The starting design is an antibody Fv directed at a stress-response A/B barrel domain-containing protein from leotiomyceta.

Target sequence: MTIIHIVLFEFKPTTELELIQEVCKNMLALRHNCVHPRTNRPYIIESSGGRDNSPEGHQGGFSHGFVSHFANEQDRRYYIEEDPAHQAFVKSLDGIIQNVRVVDYEPGKY

Starting Fv: VH: QVQLQESGPGLVKPSQTLSLTCSFSGFYIDNYYTALGWIRQPSGKGLEWLAYIRAYGENVYNPSLKSRLTISKDTSKNQVSLKITSVTAADTAVYFCARIAFRAVSYWGQGTLVTVSS VL: DIQMTQSTSSLSASVGDRVTITCRASQRIDDFLAWYQQKPGKAVKLLIYYAKELSSGVPSRFSGSGSGTDYTLTISSLQQEDFATYFCQQGYTKLFTFGQGTKLEIK

Backbone model:
Amino acid sequence: MTIIHIVLFEFKPTTELELIQEVCKNMLALRHNCVHPRTNRPYIIESSGGRDNSPEGHQGGFSHGFVSHFANEQDRRYYIEEDPAHQAFVKSLDGIIQNVRVVDYEPGKY
Amino acid sequence: QVQLQESGPGLVKPSQTLSLTCSFSGFYIDNYYTALGWIRQPSGKGLEWLAYIRAYGENVYNPSLKSRLTISKDTSKNQVSLKITSVTAADTAVYFCARIAFRAVSYWGQGTLVTVSS
Amino acid sequence: DIQMTQSTSSLSASVGDRVTITCRASQRIDDFLAWYQQKPGKAVKLLIYYAKELSSGVPSRFSGSGSGTDYTLTISSLQQEDFATYFCQQGYTKLFTFGQGTKLEIK
Repeated sequence: MTIIHIVLFEFKPTTELELIQEVCKNMLALRHNCVHPRTNRPYIIESSGGRDNSPEGHQGGFSHGFVSHFANEQDRRYYIEEDPAHQAFVKSLDGIIQNVRVVDYEPGKY
Repeated sequence: QVQLQESGPGLVKPSQTLSLTCSFSGFYIDNYYTALGWIRQPSGKGLEWLAYIRAYGENVYNPSLKSRLTISKDTSKNQVSLKITSVTAADTAVYFCARIAFRAVSYWGQGTLVTVSS
Repeated sequence: DIQMTQSTSSLSASVGDRVTITCRASQRIDDFLAWYQQKPGKAVKLLIYYAKELSSGVPSRFSGSGSGTDYTLTISSLQQEDFATYFCQQGYTKLFTFGQGTKLEIK
């Protein structure tokens, strides 16, 4: 069952724009860099992200959003728990971001 | 390989502050999907979680104990600490360090007994 | 605040039996239900998370089922090493809560 993974970032006010753009590039690169160790193949089906431009004003301090798709629970679990590319990316956020919001769902399950 | 090791005082007098430290390895607390926290079990009784801490966001505390609990982390030392103020005999328990992932306790420490006795 | 109830505090069975342990939540928890095994003098082990997902290294004789408020841990063929206390836990809310435990005694 496909899993939709949504991540919102809030950056520290002192984080420079160039660094924000580097974080975004590295987040999107995870689609190519996250591979299963047995097959050495990417397992993130799709990903996208960008800077918020919602005119409604309900961002709650979050400026950037990212969406990733997993084929199943096992792939999401590996991404979160074991994947070294993902772990390195998460470690690189120290001192850069202020907050994170994560919401996951399976399409059609309410 | 995930490892969790509790250290604590063994014996604490009533009204004092109980301090516990969990040293961990094999994962990073900076992973915003993973939390580290504390669970206790009085002798012959059930499990009661106390608090957990994540890389980002507010700490979560058991509301019945919140005024007495402080959880903190030292990511440079791979340590998470818990303080419980104004202890009584009711705080006598085995205290477990717990790694939380997927809304479950994925790994438990061996536990450390703390006795509150006058 | 979600109360987790294990209606049976103690259960006796023989090696080879099929054993069922139940857990009921005071409200819907959407499969955010875990099962743990605790043996005297040993670290607690995660058996099942997300109601039915087997944790790494857990024997296939263990399985989880249920939905909504009612959940079940099943041991399909009881072994001598399965003598333990089993706890359920909900992870639906920020405040995790545990059932009181079911002690499995082998005849």

All structures and binding outcomes here are predictions, with no experimental measurements behind them. Numbering is sequential along each chain, and binder residues are marked VH or VL.

The Fv sits across target strands and helices. VH Tyr32 and Tyr56 lie against the strands around target Val100, while VH Tyr33 reaches target His5 and His86. VH Arg99, VH Phe102 and VL Tyr49 meet the helix carrying target Arg77 and Glu81. Each candidate is compared with its parent, the best design so far.

## Candidate 1

VH p.Tyr28Asp and VH p.Tyr33Asn replace two CDR-H1 rings. VH Tyr28 rests against target Lys91, and VH Tyr33 hydrogen-bonds to target His5 while touching Ile80 and His86. When both mutations are introduced, the predicted complex is weaker, so the parent stays. No reliable pose emerges. Lost aromatic packing is a plausible cause, but the two effects cannot be separated.

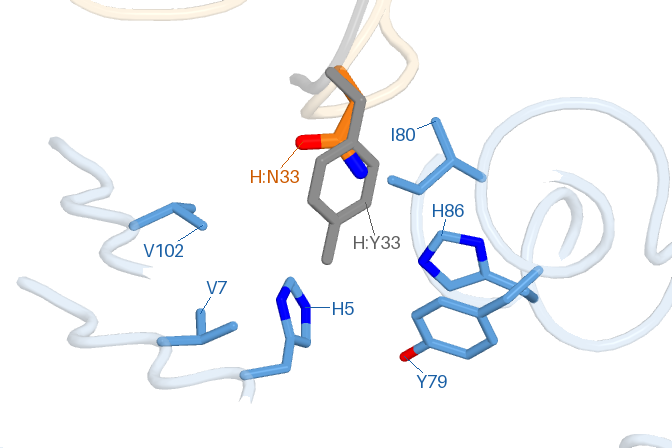
VH p.Tyr33Asn is overlaid on the parent's pose near target His5, Ile80 and His86, with the old side chain gray, the new one orange and target residues blue. Throughout, dashed lines are the polar contacts of just the one model drawn; the text follows the consensus of the predictions, so the two can differ.

## Candidate 2

VH p.Tyr56Thr shortens a CDR-H2 residue lying against target Ile97 and Val100. The predicted effect is a looser hold, and the mutation is dropped. The binder's placement is uncertain, but threonine probably lacks the reach to cover this hydrophobic patch.

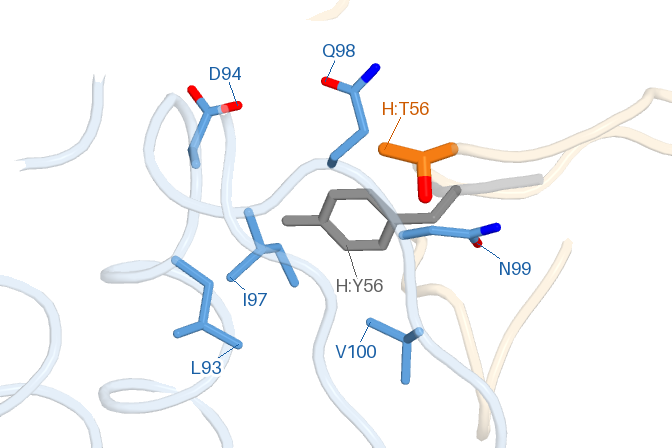
VH p.Tyr56Thr is overlaid on the parent's pose beside target Ile97 and Val100.

## Candidate 3

VH p.Gly57Tyr comes with VL p.Tyr50Pro. The glycine grazes target Asn99, and VL Tyr50 has no lasting target contact. Scoring places the pair below the parent in predicted binding, and neither is kept. Without a dependable pose, crowding by the new ring and distortion of CDR-L2 by proline both remain conjectures.

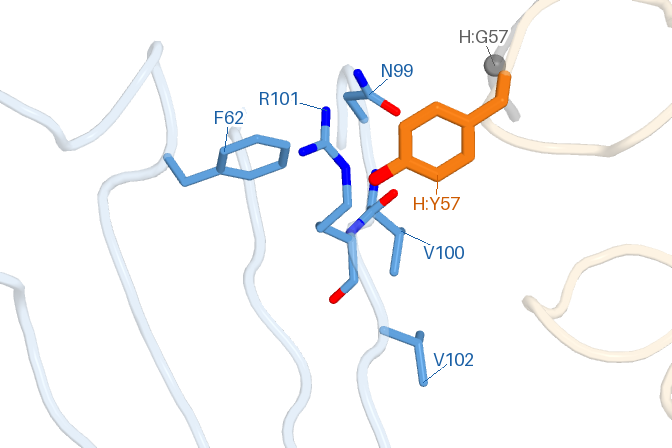
VH p.Gly57Tyr is overlaid on the parent's pose near target Asn99, Val100 and Arg101.

## Candidate 4

VH p.Thr34Tyr enlarges a CDR-H1 residue that makes no consistent contact with the target. The variant's predicted grip is far tighter than before, and it becomes the parent. The new tyrosine hydrogen-bonds to target Glu81, and VH Tyr28 gains a hydrogen bond to target Asp94. The longer side chain seems to span a gap that threonine cannot, perhaps settling the whole loop.

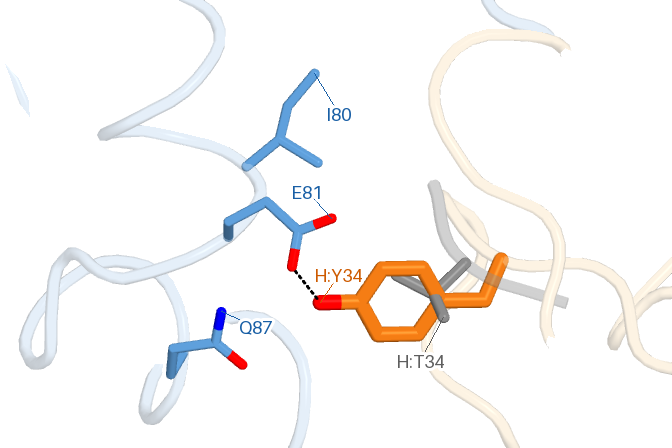
VH p.Thr34Tyr is shown with target Ile80, Glu81 and Gln87.

## Candidate 5

VH p.Arg99Lys alters the CDR-H3 residue that forms a salt bridge with target Glu81. With lysine introduced, the modelled complex is about as tight, and the parent keeps arginine. Lysine makes the same bridge, suggesting that either long, positive side chain serves.

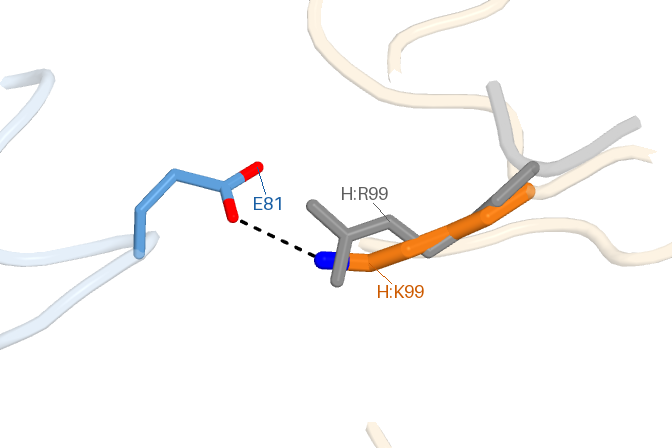
VH p.Arg99Lys is shown beside target Glu81.

## Candidate 6

VL p.Tyr49Asn changes a framework residue that lies against target Glu73 and Arg77 and hydrogen-bonds to the latter. The computed effect is a far looser hold, so tyrosine stays. Asparagine makes no stable contact. Although it can form hydrogen bonds, it is probably too short to reach this helix.

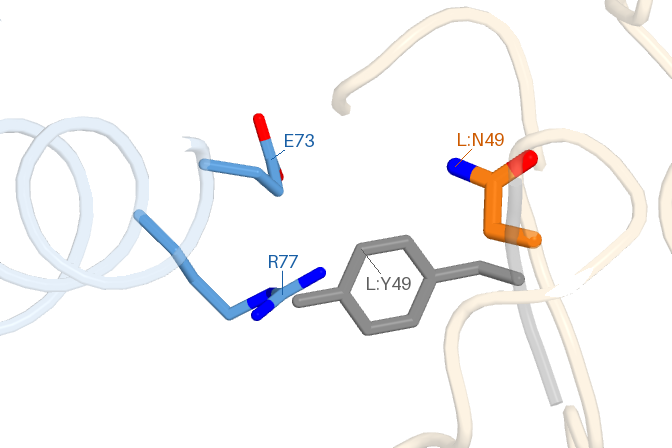
VL p.Tyr49Asn is shown with target Glu73 and Arg77.

## Candidate 7

VH p.Tyr28Arg is paired with VH p.Tyr56Gln. VH Tyr28 touches target Val90 and Lys91 and hydrogen-bonds to Asp94, while VH Tyr56 covers target Ile97 through Val100. Predicted binding falls far below the parent's, and both are discarded. No trustworthy pose is available. Flexible polar chains may replace the rings poorly, which agrees with the threonine result at VH position 56, though neither mutation is isolated here.

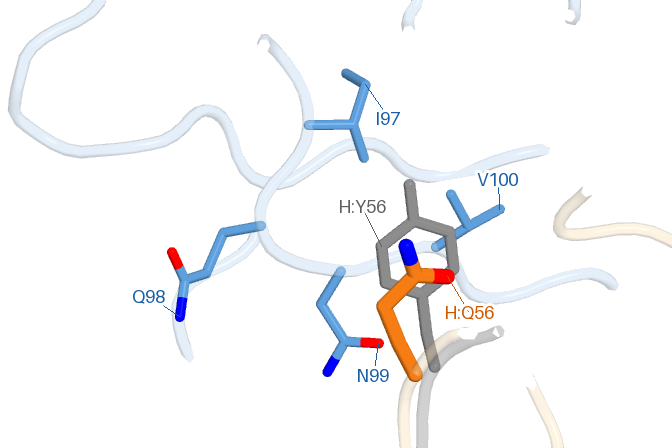
VH p.Tyr56Gln is shown with target Ile97, Gln98, Asn99 and Val100.

## Candidate 8

VH p.Asp30Gly and VH p.Tyr32Phe both fall in CDR-H1. The aspartate sits near the similarly charged target Asp94, and the tyrosine contacts target Phe9, Val90, Val100 and Val102. This variant's modelled grip is tighter than before, and both mutations carry forward.

VH Gly30 has no persistent contact, while VH Phe32 keeps the ring's partners and adds target Leu93. Relief of charge repulsion could explain the gain, as could removing a hydroxyl from a hydrophobic patch. Neither can be credited alone.

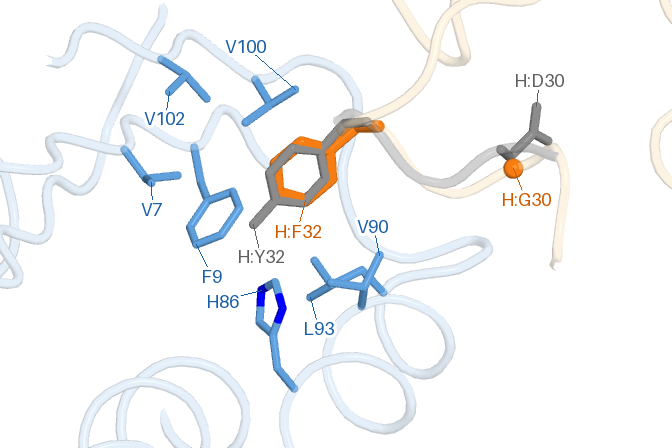
VH p.Tyr32Phe and VH p.Asp30Gly are shown with target Phe9, Val90, Leu93, Val100 and Val102.

## Candidate 9

VH p.Phe102Gly removes a CDR-H3 ring resting on target Arg77, Ile80 and Glu81. When it is introduced, the predicted complex is weaker, and the parent stands. Glycine loses these contacts, and CDR-H1 also shifts. Among other changes, VH Asn31 trades target Val90 for a hydrogen bond to the Ile80 backbone, and VH Tyr28 lets go of target Asp94. The rearrangement apparently cannot make up for the missing ring.

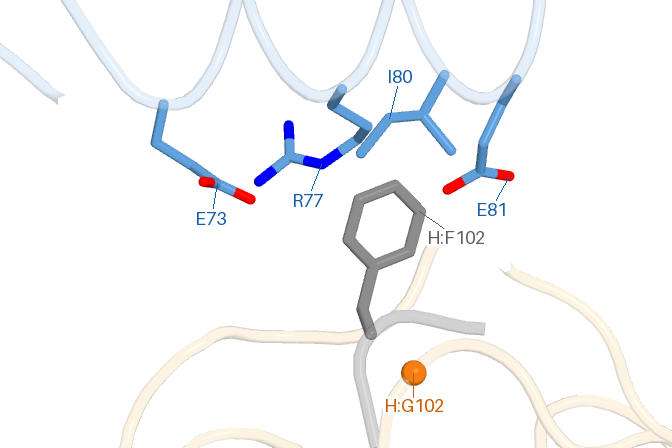
VH p.Phe102Gly is shown with target Arg77, Ile80 and Glu81.

## Candidate 10

VH p.Ala101Asn puts an amide where alanine just brushes target Glu81. The predicted hold is neither clearly tighter nor looser, so alanine remains. Asparagine hydrogen-bonds to target Glu81, while VH Tyr28 loses its packing against target Asp94. That loss, or the cost of stripping water from polar groups, may cancel the new bond.

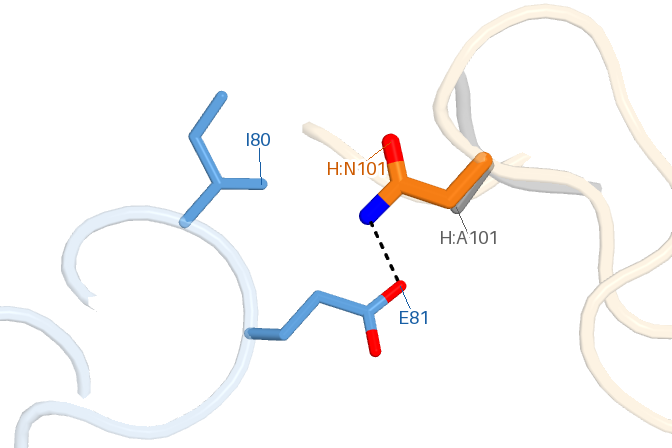
VH p.Ala101Asn is shown beside target Ile80 and Glu81.

## Candidate 11

VH p.Phe32Pro replaces the ring nestled among target Phe9, Val90, Leu93, Val100 and Val102. Scoring puts its predicted binding below the parent's, and phenylalanine is retained. Proline touches only target Val90. It likely leaves much of the hydrophobic patch uncovered and may also constrain the loop.

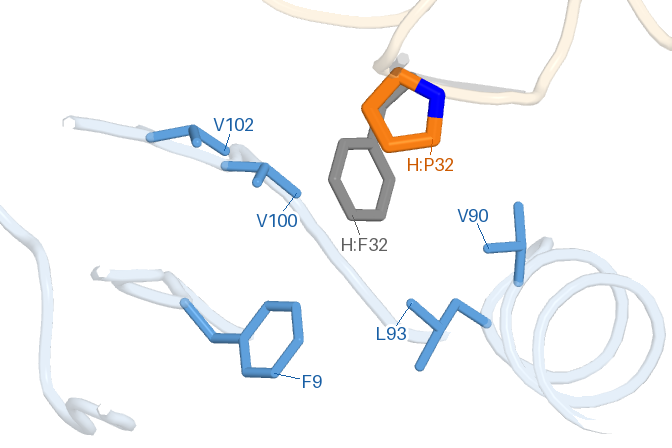
VH p.Phe32Pro is shown with target Phe9, Val90, Leu93, Val100 and Val102.

## Candidate 12

VH p.Arg54Pro changes a CDR-H2 residue with no regular partner on the target. The variant's computed grip is looser than before, and it is set aside. Proline has no partner either, so contacts do not explain the result. It may disturb the backbone that presents VH Tyr56.

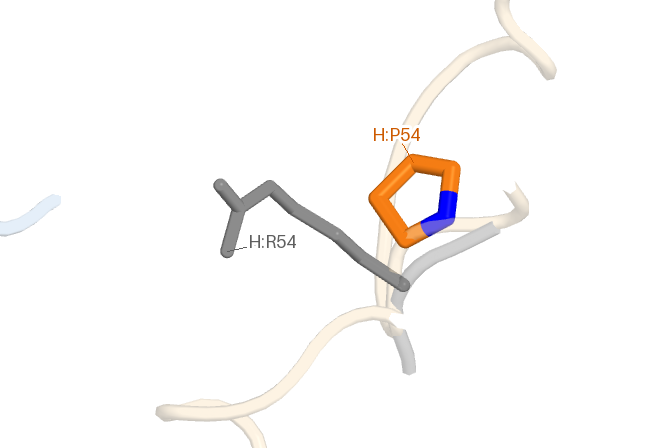
VH p.Arg54Pro is shown with no target residue close enough to draw.

## Candidate 13

VL p.Ser55Tyr places a ring at a CDR-L2 position that does not steadily engage the target. When it is introduced, the predicted complex is tighter, and this candidate becomes the parent. The tyrosine lies against target Arg77 and Glu81 and hydrogen-bonds to Glu81. This added coverage of the helix appears to outweigh the loss of the hydrogen bond between VL Tyr49 and target Arg77.

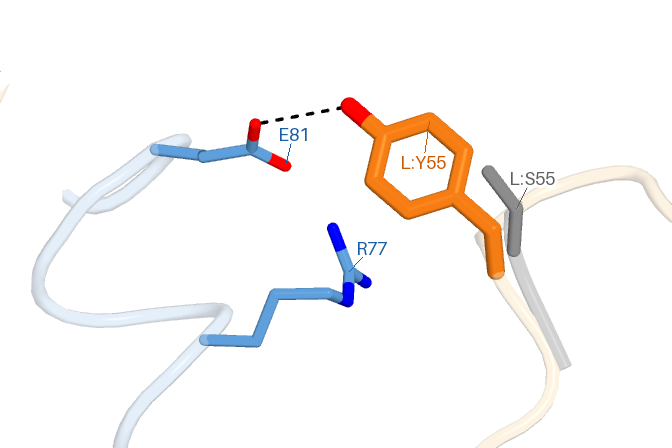
VL p.Ser55Tyr is shown with target Arg77 and Glu81.

## Candidate 14

VH p.Arg99Asp reverses the charge of the residue bridging to target Glu81. The expected hold is far looser, and arginine stays. The Fv adopts a different pose, with the aspartate forming a salt bridge to target Lys25 near the negatively charged Glu22. Repulsion from target Glu81 probably disfavors the original pose, consistent with lysine being tolerated here.

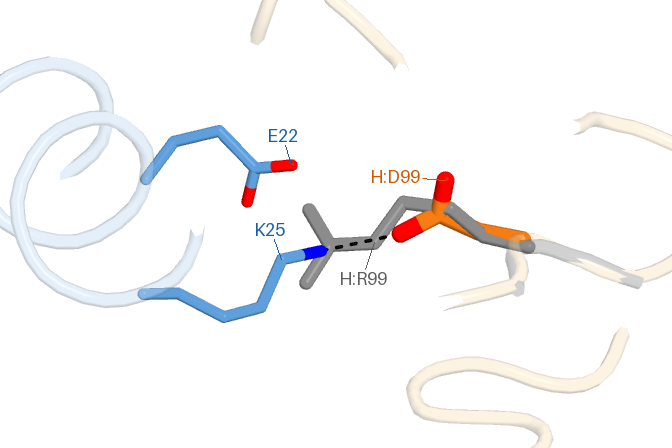
VH p.Arg99Asp is shown near target Glu22 and Lys25, with the parent overlaid on the new pose.

## Candidate 15

VL p.Ser56Thr adds a methyl group to a serine that only skims target Arg77 and Glu82. Scoring places it roughly level with the parent in predicted binding, and it is not adopted. Threonine rests against target Arg77, but this contact is presumably too small to matter.

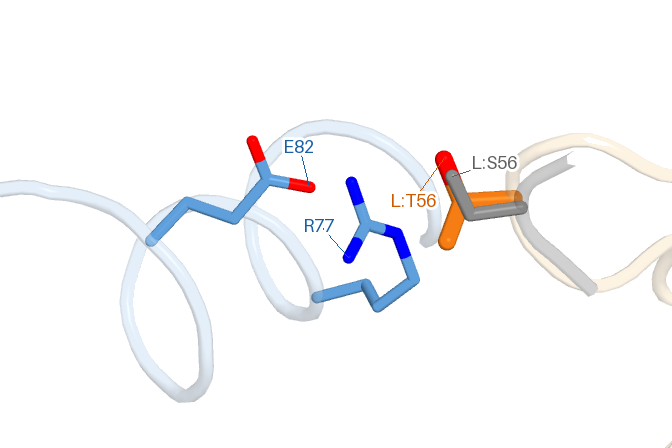
VL p.Ser56Thr is shown with target Arg77 and Glu82.

## Candidate 16

VL p.Asp31Gly removes a CDR-L1 carboxylate that forms a salt bridge with target Lys109. The variant's predicted grip is about the same as before, so the parent is unchanged. The bridge disappears, along with hydrogen bonds from VL Tyr50 to target Lys109 and from VL Glu53 to target Gln74. These polar contacts may contribute little because water competes for them.

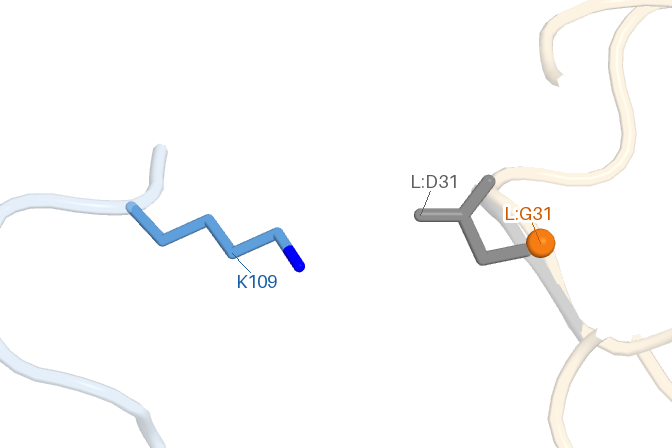
VL p.Asp31Gly is shown beside target Lys109.

## Candidate 17

VH p.Tyr33Ile replaces the residue that hydrogen-bonds to target His5 and fits against His5, Ile80, His86 and Val90. The modelled effect is a far looser hold, and tyrosine is kept. Isoleucine retains only target Ile80 and His86, and VH Tyr34 loses its packing against target Glu81. Hydrophobicity alone seems insufficient where a long ring with a terminal hydroxyl can reach the histidine on the strand.

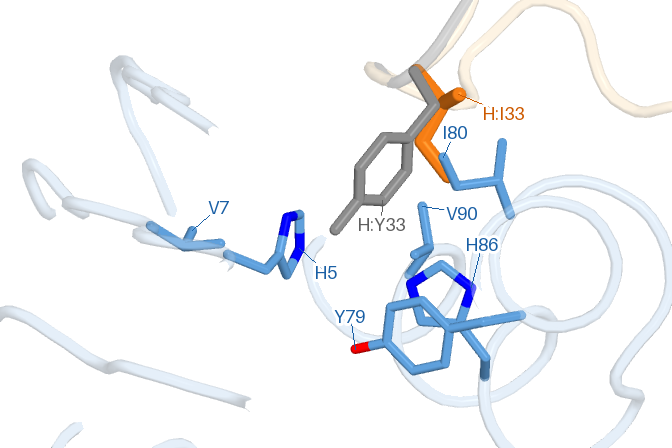
VH p.Tyr33Ile is shown with target His5, Ile80, His86 and Val90.

## The resulting design

Candidate 13 is the overall best, with predicted binding far better than the start. It carries VH p.Asp30Gly, VH p.Tyr32Phe, VH p.Thr34Tyr and VL p.Ser55Tyr.

Final Fv: VH: QVQLQESGPGLVKPSQTLSLTCSFSGFYIGNFYYALGWIRQPSGKGLEWLAYIRAYGENVYNPSLKSRLTISKDTSKNQVSLKITSVTAADTAVYFCARIAFRAVSYWGQGTLVTVSS VL: DIQMTQSTSSLSASVGDRVTITCRASQRIDDFLAWYQQKPGKAVKLLIYYAKELYSGVPSRFSGSGSGTDYTLTISSLQQEDFATYFCQQGYTKLFTFGQGTKLEIK

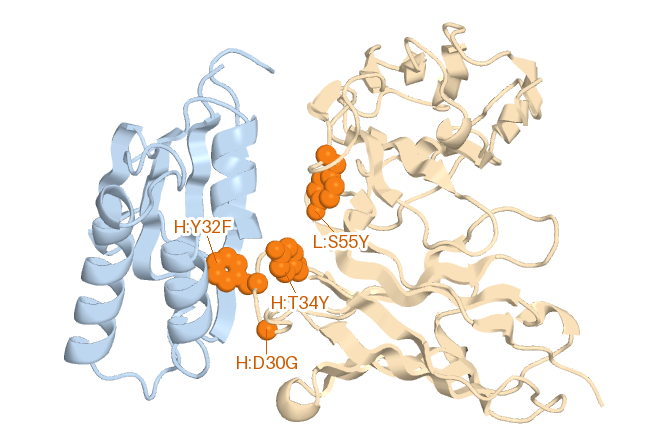
The whole final complex is shown with the target pale blue, the binder pale orange and side chains that differ from the start as orange spheres.

The predictions favor aromatic coverage of the target's strands and adjoining helices. VH position 32 suits a ring against target Phe9, Val90 and Val100. Tyrosine is preferred at VH position 33, where it reaches target His5, and at VH position 56, over target Ile97 through Val100. VH Tyr28 contacts target Lys91 and Asp94, though its contribution is never tested alone.

Around target Glu81, the predictions favor arginine or lysine at VH position 99, with tyrosines at VH position 34 and VL position 55. VH Phe102 and framework VL Tyr49 supply further rings along the same helix. An extra hydrogen bond from VH position 101 and the salt bridge to target Lys109 appear to matter little.

The predictions argue against shrinking these interface rings, placing negative charge at VH position 99, or putting proline at VH positions 32 and 54. Keeping acidic side chains away from target Asp94 may also help, although that evidence comes only from paired mutations.